# Mutating a minibinder against a Bacteroidota DNA binding protein

A lysine stands out on the target, a DNA binding protein from Bacteroidota: it projects from a helix and meets the 94-residue starting minibinder through both charge pairing and packing. All structures and binding outcomes here are computed, with none measured.

Target sequence: METLSEVIKTGRETKGLLLREVASLIDVDTAMISRFEKGDRNPTRSQLQKLATALDLNFENLLILWLSEKIYDDIQGEDVALRALQVAEERIKYNSK

Starting binder sequence: GEREKLIEFDKIMDELTDEFMSDPSASKEDLDEFYSMMNIAANYVEAMVENGNYTQEPLDKMKDKVFKTFPDNPAVLKAFLKLHKKLIDLLLNQ

Predicted structure:
Amino acid sequence: METLSEVIKTGRETKGLLLREVASLIDVDTAMISRFEKGDRNPTRSQLQKLATALDLNFENLLILWLSEKIYDDIQGEDVALRALQVAEERIKYNSK
Amino acid sequence: GEREKLIEFDKIMDELTDEFMSDPSASKEDLDEFYSMMNIAANYVEAMVENGNYTQEPLDKMKDKVFKTFPDNPAVLKAFLKLHKKLIDLLLNQ
């Protein structure tokens, strides 16, 4: 499964864009794009929207990766992680009705 | 051309970042300062390419700026010296 940082890097490279060109499009420093592509820094939600537009990527797909990775980072290494996720899923389904 | 030099610069940044991140002795603070150094270098390289100024002077000024900014971070300065050598090869020896 591709990570968010890998999707961003592939998206930029597929469009033949330089780091500085993406940086200009989303109003960050060139080094920040490198940080996003290495997974050293997560984009903010606003920056993620701008990246989707700049790279012609589906924002919903990026958002799913972005959220799933934040959740994983919070629960990785917990013996009960999968059980906790099942409870969270049921709560989401119950409250969305 | 100019774009090809910037493409190669991006590859150099990518490679040196991977090397720096693979060093188990590098702290998170070292990594933050490494990225600050890379941004300084990017500003100089982009200006050199935009102005067509492929001489030693802007690379010397870049080195002075980096050493002044990170005087007490040997990991960052070591990584910068590798970058500086690669930039001489890319921009001056083409």
């Amino acid at each position: 499964m591709e990570t968010l940082s890998e999707v961003i890097k592939t998206g930029r490279e597929t469009k033949g864009l330089l780091l500085r060109e993406v940086a200009s499009l989303i109003d960050v420093d060139t080094a920040m794009i490198s940080r996003f592509e290495k997974g050293d820094r997560n984009p903010t939600r606003s920056q993620l929207q701008k990246l989707a537009t700049a790279l012609d990527l589906n924002f919903e797909n990026l958002l799913i990766l972005w959220l799933s990775e934040k959740i994983y980072d919070d629960i990785q290494g917990e013996d009960v992680a999968l059980r906790a996720l099942q409870v969270a899923e049921e709560r989401i389904k119950y409250n969305s009705k | 051309g100019e774009r090809e030099k910037l493409i190669e610069f991006d590859k150099i940044m990518d490679e040196l970042t991977d090397e720096f991140m693979s060093d188990p002795s590098a702290s998170k603070e070292d990594l933050d300062e490494f990225y600050s150094m890379m941004n300084i270098a990017a500003n100089y390289v982009e200006a050199m390419v935009e102005n067509g100024n492929y001489t030693q002077e802007p690379l010397d000024k870049m080195k002075d700026k980096v050493f002044k900014t990170f005087p007490d971070n040997p990991a960052v300065l070591k990584a910068f010296l590798k970058l500086h050598k690669k930039l001489i090869d890319l921009l001056l020896n083409q």

That lysine, target Lys38, forms salt bridges with Asp14 and Asp18 on the binder's first helix and lies against binder Thr17 and Met21. The same helix reaches target Gly16 through Glu21, while the second covers a patch from target Asp29 to Asp40. Each step mutates the template, meaning the best binder so far.

## Step 1: aspartate 14 to arginine

Against the target, aspartate 14 to arginine makes for a far worse predicted binder. Binder Asp14 pairs with target Lys9 and Lys38, whereas the arginine variant has no reliable placement. A positive charge between two lysines probably turns attraction into repulsion. Asp14 stays.

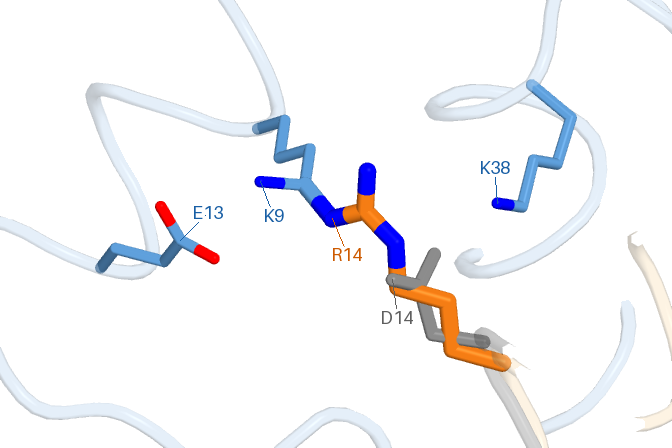
Aspartate 14 to arginine, with the old side chain gray, the new one orange, and target Lys9, Glu13 and Lys38 blue. These views use one predicted model apiece and draw its polar contacts as dashes; a bond that most other predictions lack is treated as absent in the text.

## Step 2: valine 45 to phenylalanine

The modeled complex suggests that valine 45 to phenylalanine does not appreciably change binding. Neither side chain at this second-helix position keeps a contact with the target, so the added bulk apparently goes unused. The template keeps valine.

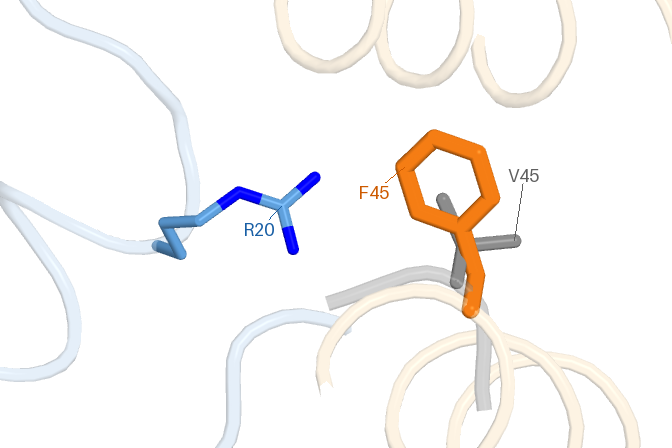
Valine 45 to phenylalanine, with target Arg20.

## Step 3: tyrosine 35 to glutamate

Grafting tyrosine 35 to glutamate onto the template greatly loosens its predicted grip. Binder Tyr35, on the second helix, rests against target Arg35 and Asp40; with glutamate, the complex becomes uncertain. Losing the ring's broad surface and bringing an acid near Asp40 may both contribute. Tyr35 stays.

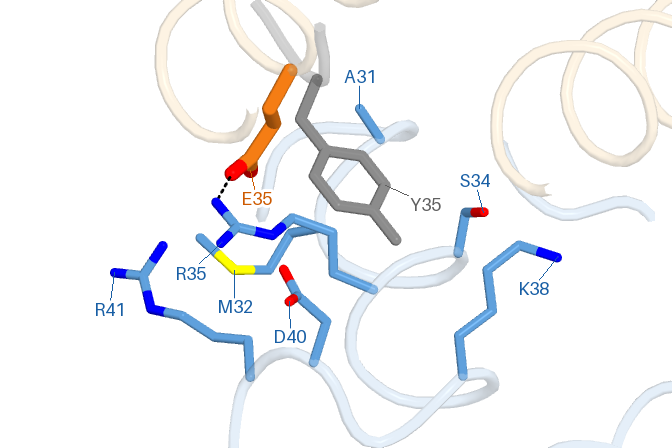
Tyrosine 35 to glutamate, with target residues including Ser34, Arg35 and Asp40.

## Step 4: glycine 1 to serine

Applied to this binder, glycine 1 to serine is predicted to be neutral for binding. Neither residue engages the target from the tip of the chain, and the mutation is dropped.

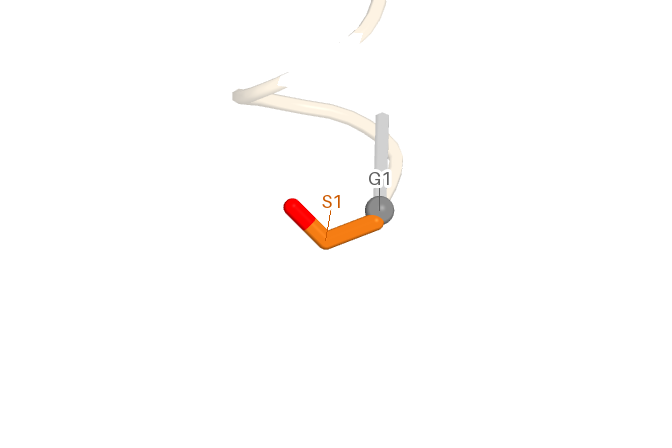
Glycine 1 to serine, with no target residue close enough to draw.

## Step 5: leucine 6 to glutamate

The expected effect of leucine 6 to glutamate on affinity is beneficial. Binder Leu6, on the first helix, lies against target Leu18 and Arg20. Glutamate still touches Leu18 and forms a salt bridge with Arg20, so it likely suits both neighbors, offering methylene groups to one and charge to the other. Glu6 enters the template.

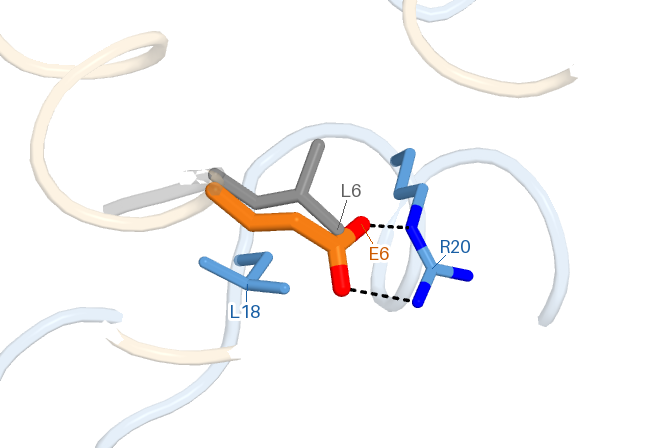
Leucine 6 to glutamate, with target Leu18 and Arg20.

## Step 6: arginine 3 to leucine

Arginine 3 to leucine makes for a much poorer binder in the prediction. From the first helix, binder Arg3 hydrogen-bonds to the backbone of target Gly16, leans on Leu18 and pairs with Glu21. Leucine can supply neither polar interaction, which may be why the variant finds no convincing position. Arg3 stays.

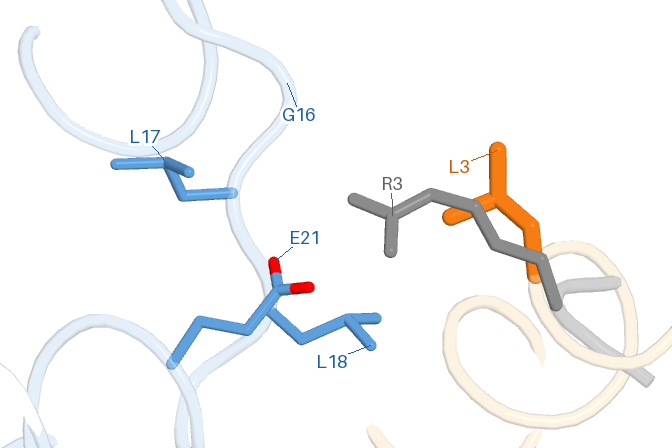
Arginine 3 to leucine, laid onto the template's pose, with target Gly16, Leu17, Leu18 and Glu21.

## Step 7: serine 25 to glycine

The model suggests that serine 25 to glycine leaves binding much as it is. This binder loop position holds no lasting target contact before or after, and serine remains.

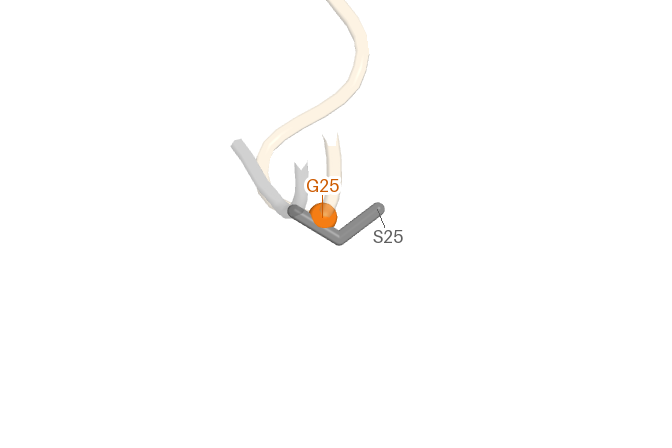
Serine 25 to glycine, with no target residue in drawing range.

## Step 8: lysine 68 to glutamate

Introducing lysine 68 to glutamate leaves the template's computed grip essentially unchanged. Neither residue reaches the target from the third helix, so the reversed charge seems to have no partner. The mutation is not kept.

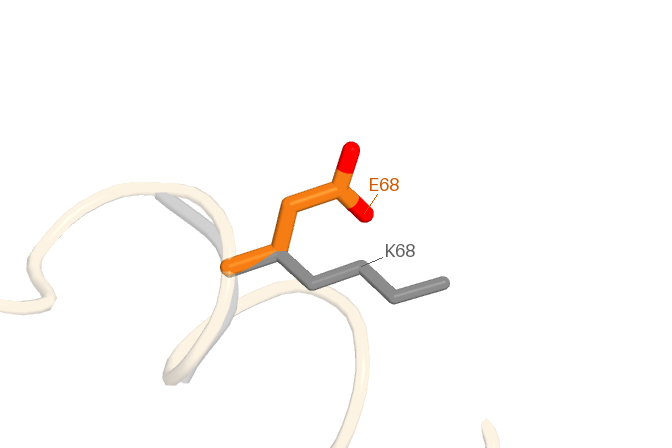
Lysine 68 to glutamate, with no target residue near enough to show.

## Step 9: methionine 21 to tyrosine

Methionine 21 to tyrosine is predicted to be detrimental to binding. Both side chains sit against target Lys38 from the first helix, so the contacts do not explain the loss. Flexible methionine may simply fit there better than a rigid ring. Met21 stays.

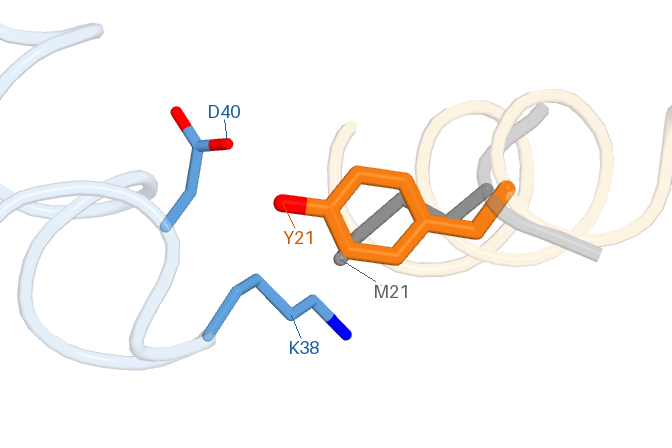
Methionine 21 to tyrosine, with target Lys38 and Asp40.

## Step 10: lysine 85 to glutamate

No effect on affinity is expected from lysine 85 to glutamate. This fourth-helix position stays out of the interface. Elsewhere, binder Asp32 gains a salt bridge to target Arg41 and binder Tyr35 meets target Ala31, but binder Lys28 brings a like charge near Arg41. These shifts may offset each other, and the template stands.

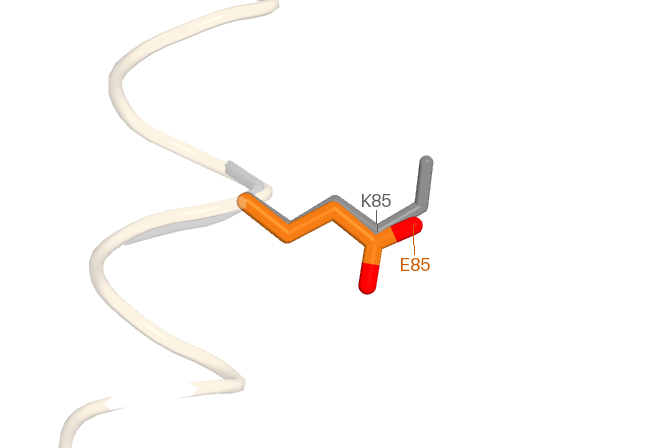
Lysine 85 to glutamate, with no target residue close enough to draw.

## Step 11: glutamate 6 to aspartate

Against the target, glutamate 6 to aspartate makes for a worse predicted binder. Aspartate retains the contact with target Leu18 and the salt bridge to Arg20, though binder Tyr35 loses its touch on target Ser34. Perhaps the shorter acid holds its partners only by shifting the binder. Glu6 stays.

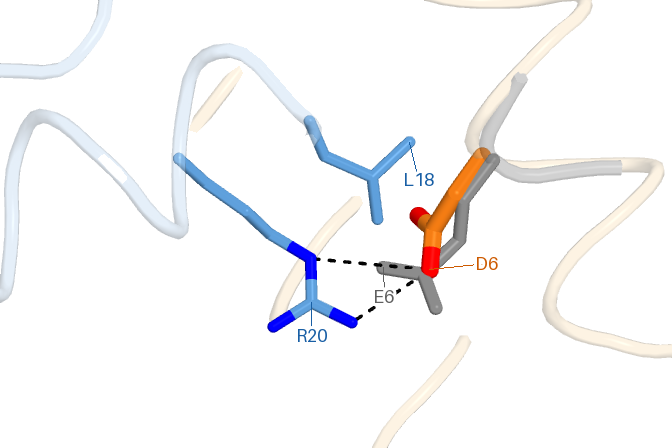
Glutamate 6 to aspartate, with target Leu18 and Arg20.

## Step 12: asparagine 39 to tyrosine

The modeled complex suggests that asparagine 39 to tyrosine loosens binding sharply. In the template's second helix, Asn39 hydrogen-bonds to target Asp29 and nestles against it and Ala31. Tyrosine keeps only the packing with Asp29, while binder Tyr35 and Ala42 part from target Ser34 and Thr30, respectively. The ring probably fits this close polar site poorly, and is rejected.

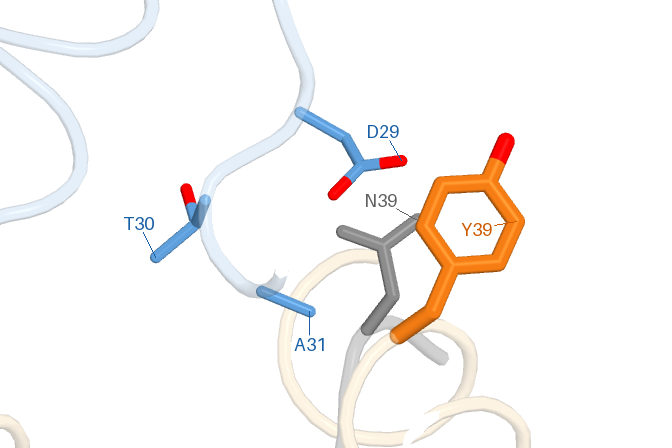
Asparagine 39 to tyrosine, with target Asp29, Thr30 and Ala31.

## Step 13: asparagine 39 to isoleucine

Grafting asparagine 39 to isoleucine onto the template greatly weakens its modeled grip. Isoleucine touches target Asp29 and Ala31 but lacks the hydrogen bond. The same Ser34 and Thr30 contacts disappear, as does that of binder Leu31 with target Asp40. Both replacements thus point to a need for a compact hydrogen-bond donor. Asn39 stays.

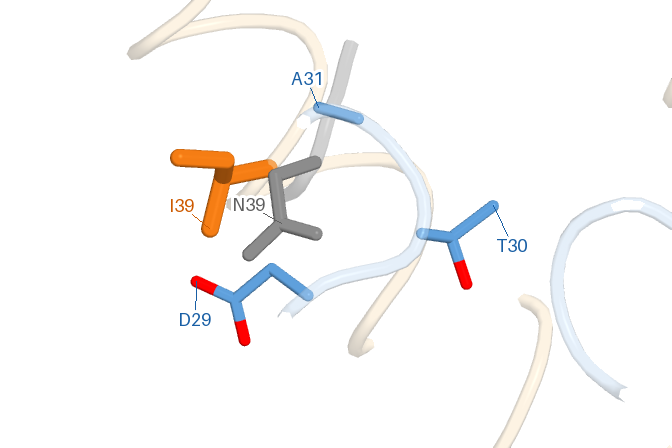
Asparagine 39 to isoleucine, with target Asp29, Thr30 and Ala31.

## Step 14: lysine 86 to phenylalanine

Applied to this binder, lysine 86 to phenylalanine is predicted to be neutral. Neither residue engages the target from the fourth helix. Binder Ile7 and Leu31 slip off target Leu18 and Asp40, respectively, at no evident cost. The template keeps lysine.

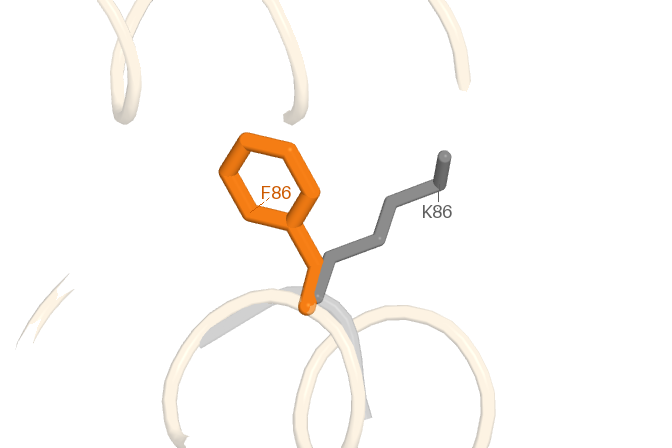
Lysine 86 to phenylalanine, with no target residue in drawing range.

## Step 15: arginine 3 to tyrosine

The expected effect of arginine 3 to tyrosine on affinity is strongly detrimental. Arginine's contacts with target Gly16, Leu18 and Glu21 give way to a poorly defined complex. Tyrosine, like leucine, is uncharged, suggesting that packing surface cannot replace the guanidinium group. Arg3 stays.

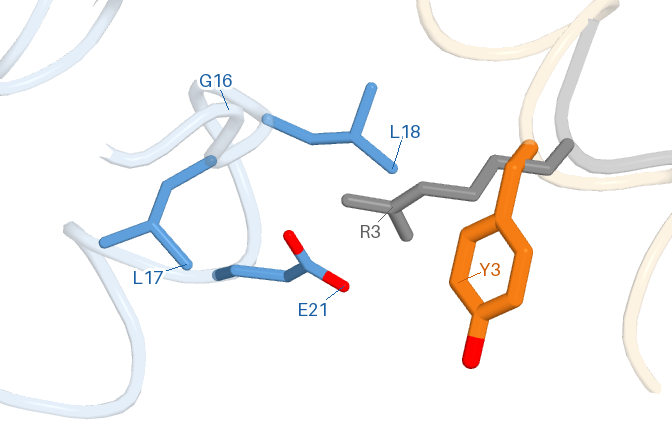
Arginine 3 to tyrosine, laid onto the template's pose, with target Gly16, Leu17, Leu18 and Glu21.

## Step 16: methionine 38 to phenylalanine

Methionine 38 to phenylalanine makes for a better predicted binder. Binder Met38, on the second helix, has no consistent target contact, whereas phenylalanine covers target Thr30, Ala31 and Ser34. Their small side chains plausibly leave room for a flat ring.

Nearby, binder Tyr35 gains a hydrogen bond to target Ser34 and contact with Ala31, and binder Asp32 pairs with target Arg41. Binder Leu31 and Tyr35 both release target Asp40. Phe38 enters the template.

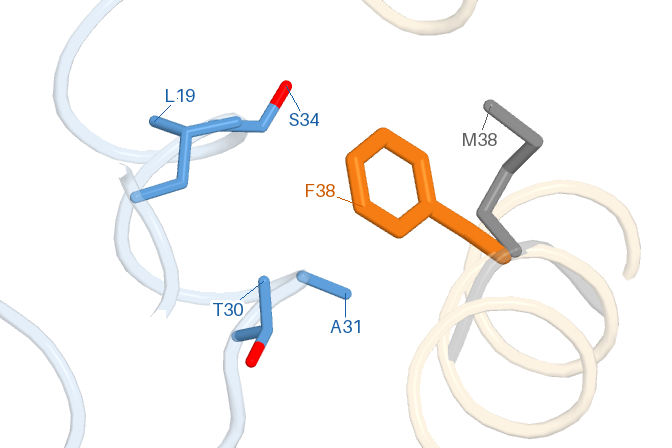
Methionine 38 to phenylalanine, with target Leu19, Thr30, Ala31 and Ser34.

## The resulting design

The best design combines leucine 6 to glutamate with methionine 38 to phenylalanine. It is predicted to bind far better than the start, with a confidently modeled interface.

Final binder sequence: GEREKEIEFDKIMDELTDEFMSDPSASKEDLDEFYSMFNIAANYVEAMVENGNYTQEPLDKMKDKVFKTFPDNPAVLKAFLKLHKKLIDLLLNQ

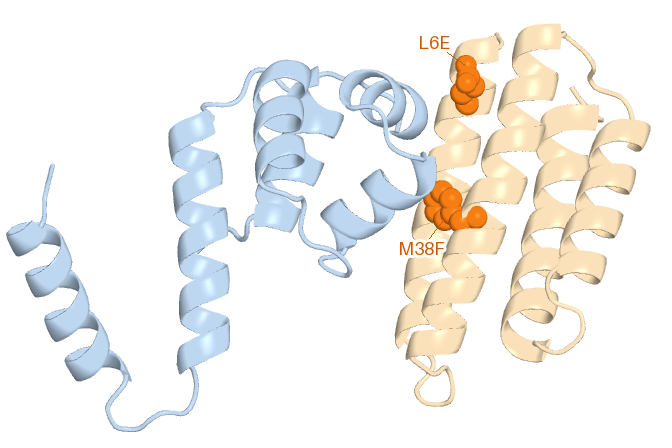
The whole final complex, with the target pale blue, the binder pale orange, and the mutated side chains Glu6 and Phe38 as orange spheres.

## What this target wants

On the binder's first helix, the predictions favor matched charges: arginine at 3 for target Glu21 and the Gly16 backbone, glutamate at 6 for target Arg20, and aspartate at 14 for target Lys9 and Lys38. Methionine is preferred to tyrosine at 21.

On the second helix, they favor aromatic rings alongside a small polar residue: tyrosine at 35 against target Ala31, Ser34 and Arg35, phenylalanine at 38 over target Thr30, Ala31 and Ser34, and asparagine at 39 to hydrogen-bond with target Asp29 and the Ala31 backbone.

The mutations tried outside the interface bring no predicted gain. Within it, the models argue against removing the charge at binder position 3, reversing it at 14, shortening the acid at 6, trading the ring at 35 for an acid, or placing a bulky or hydrophobic residue at 39.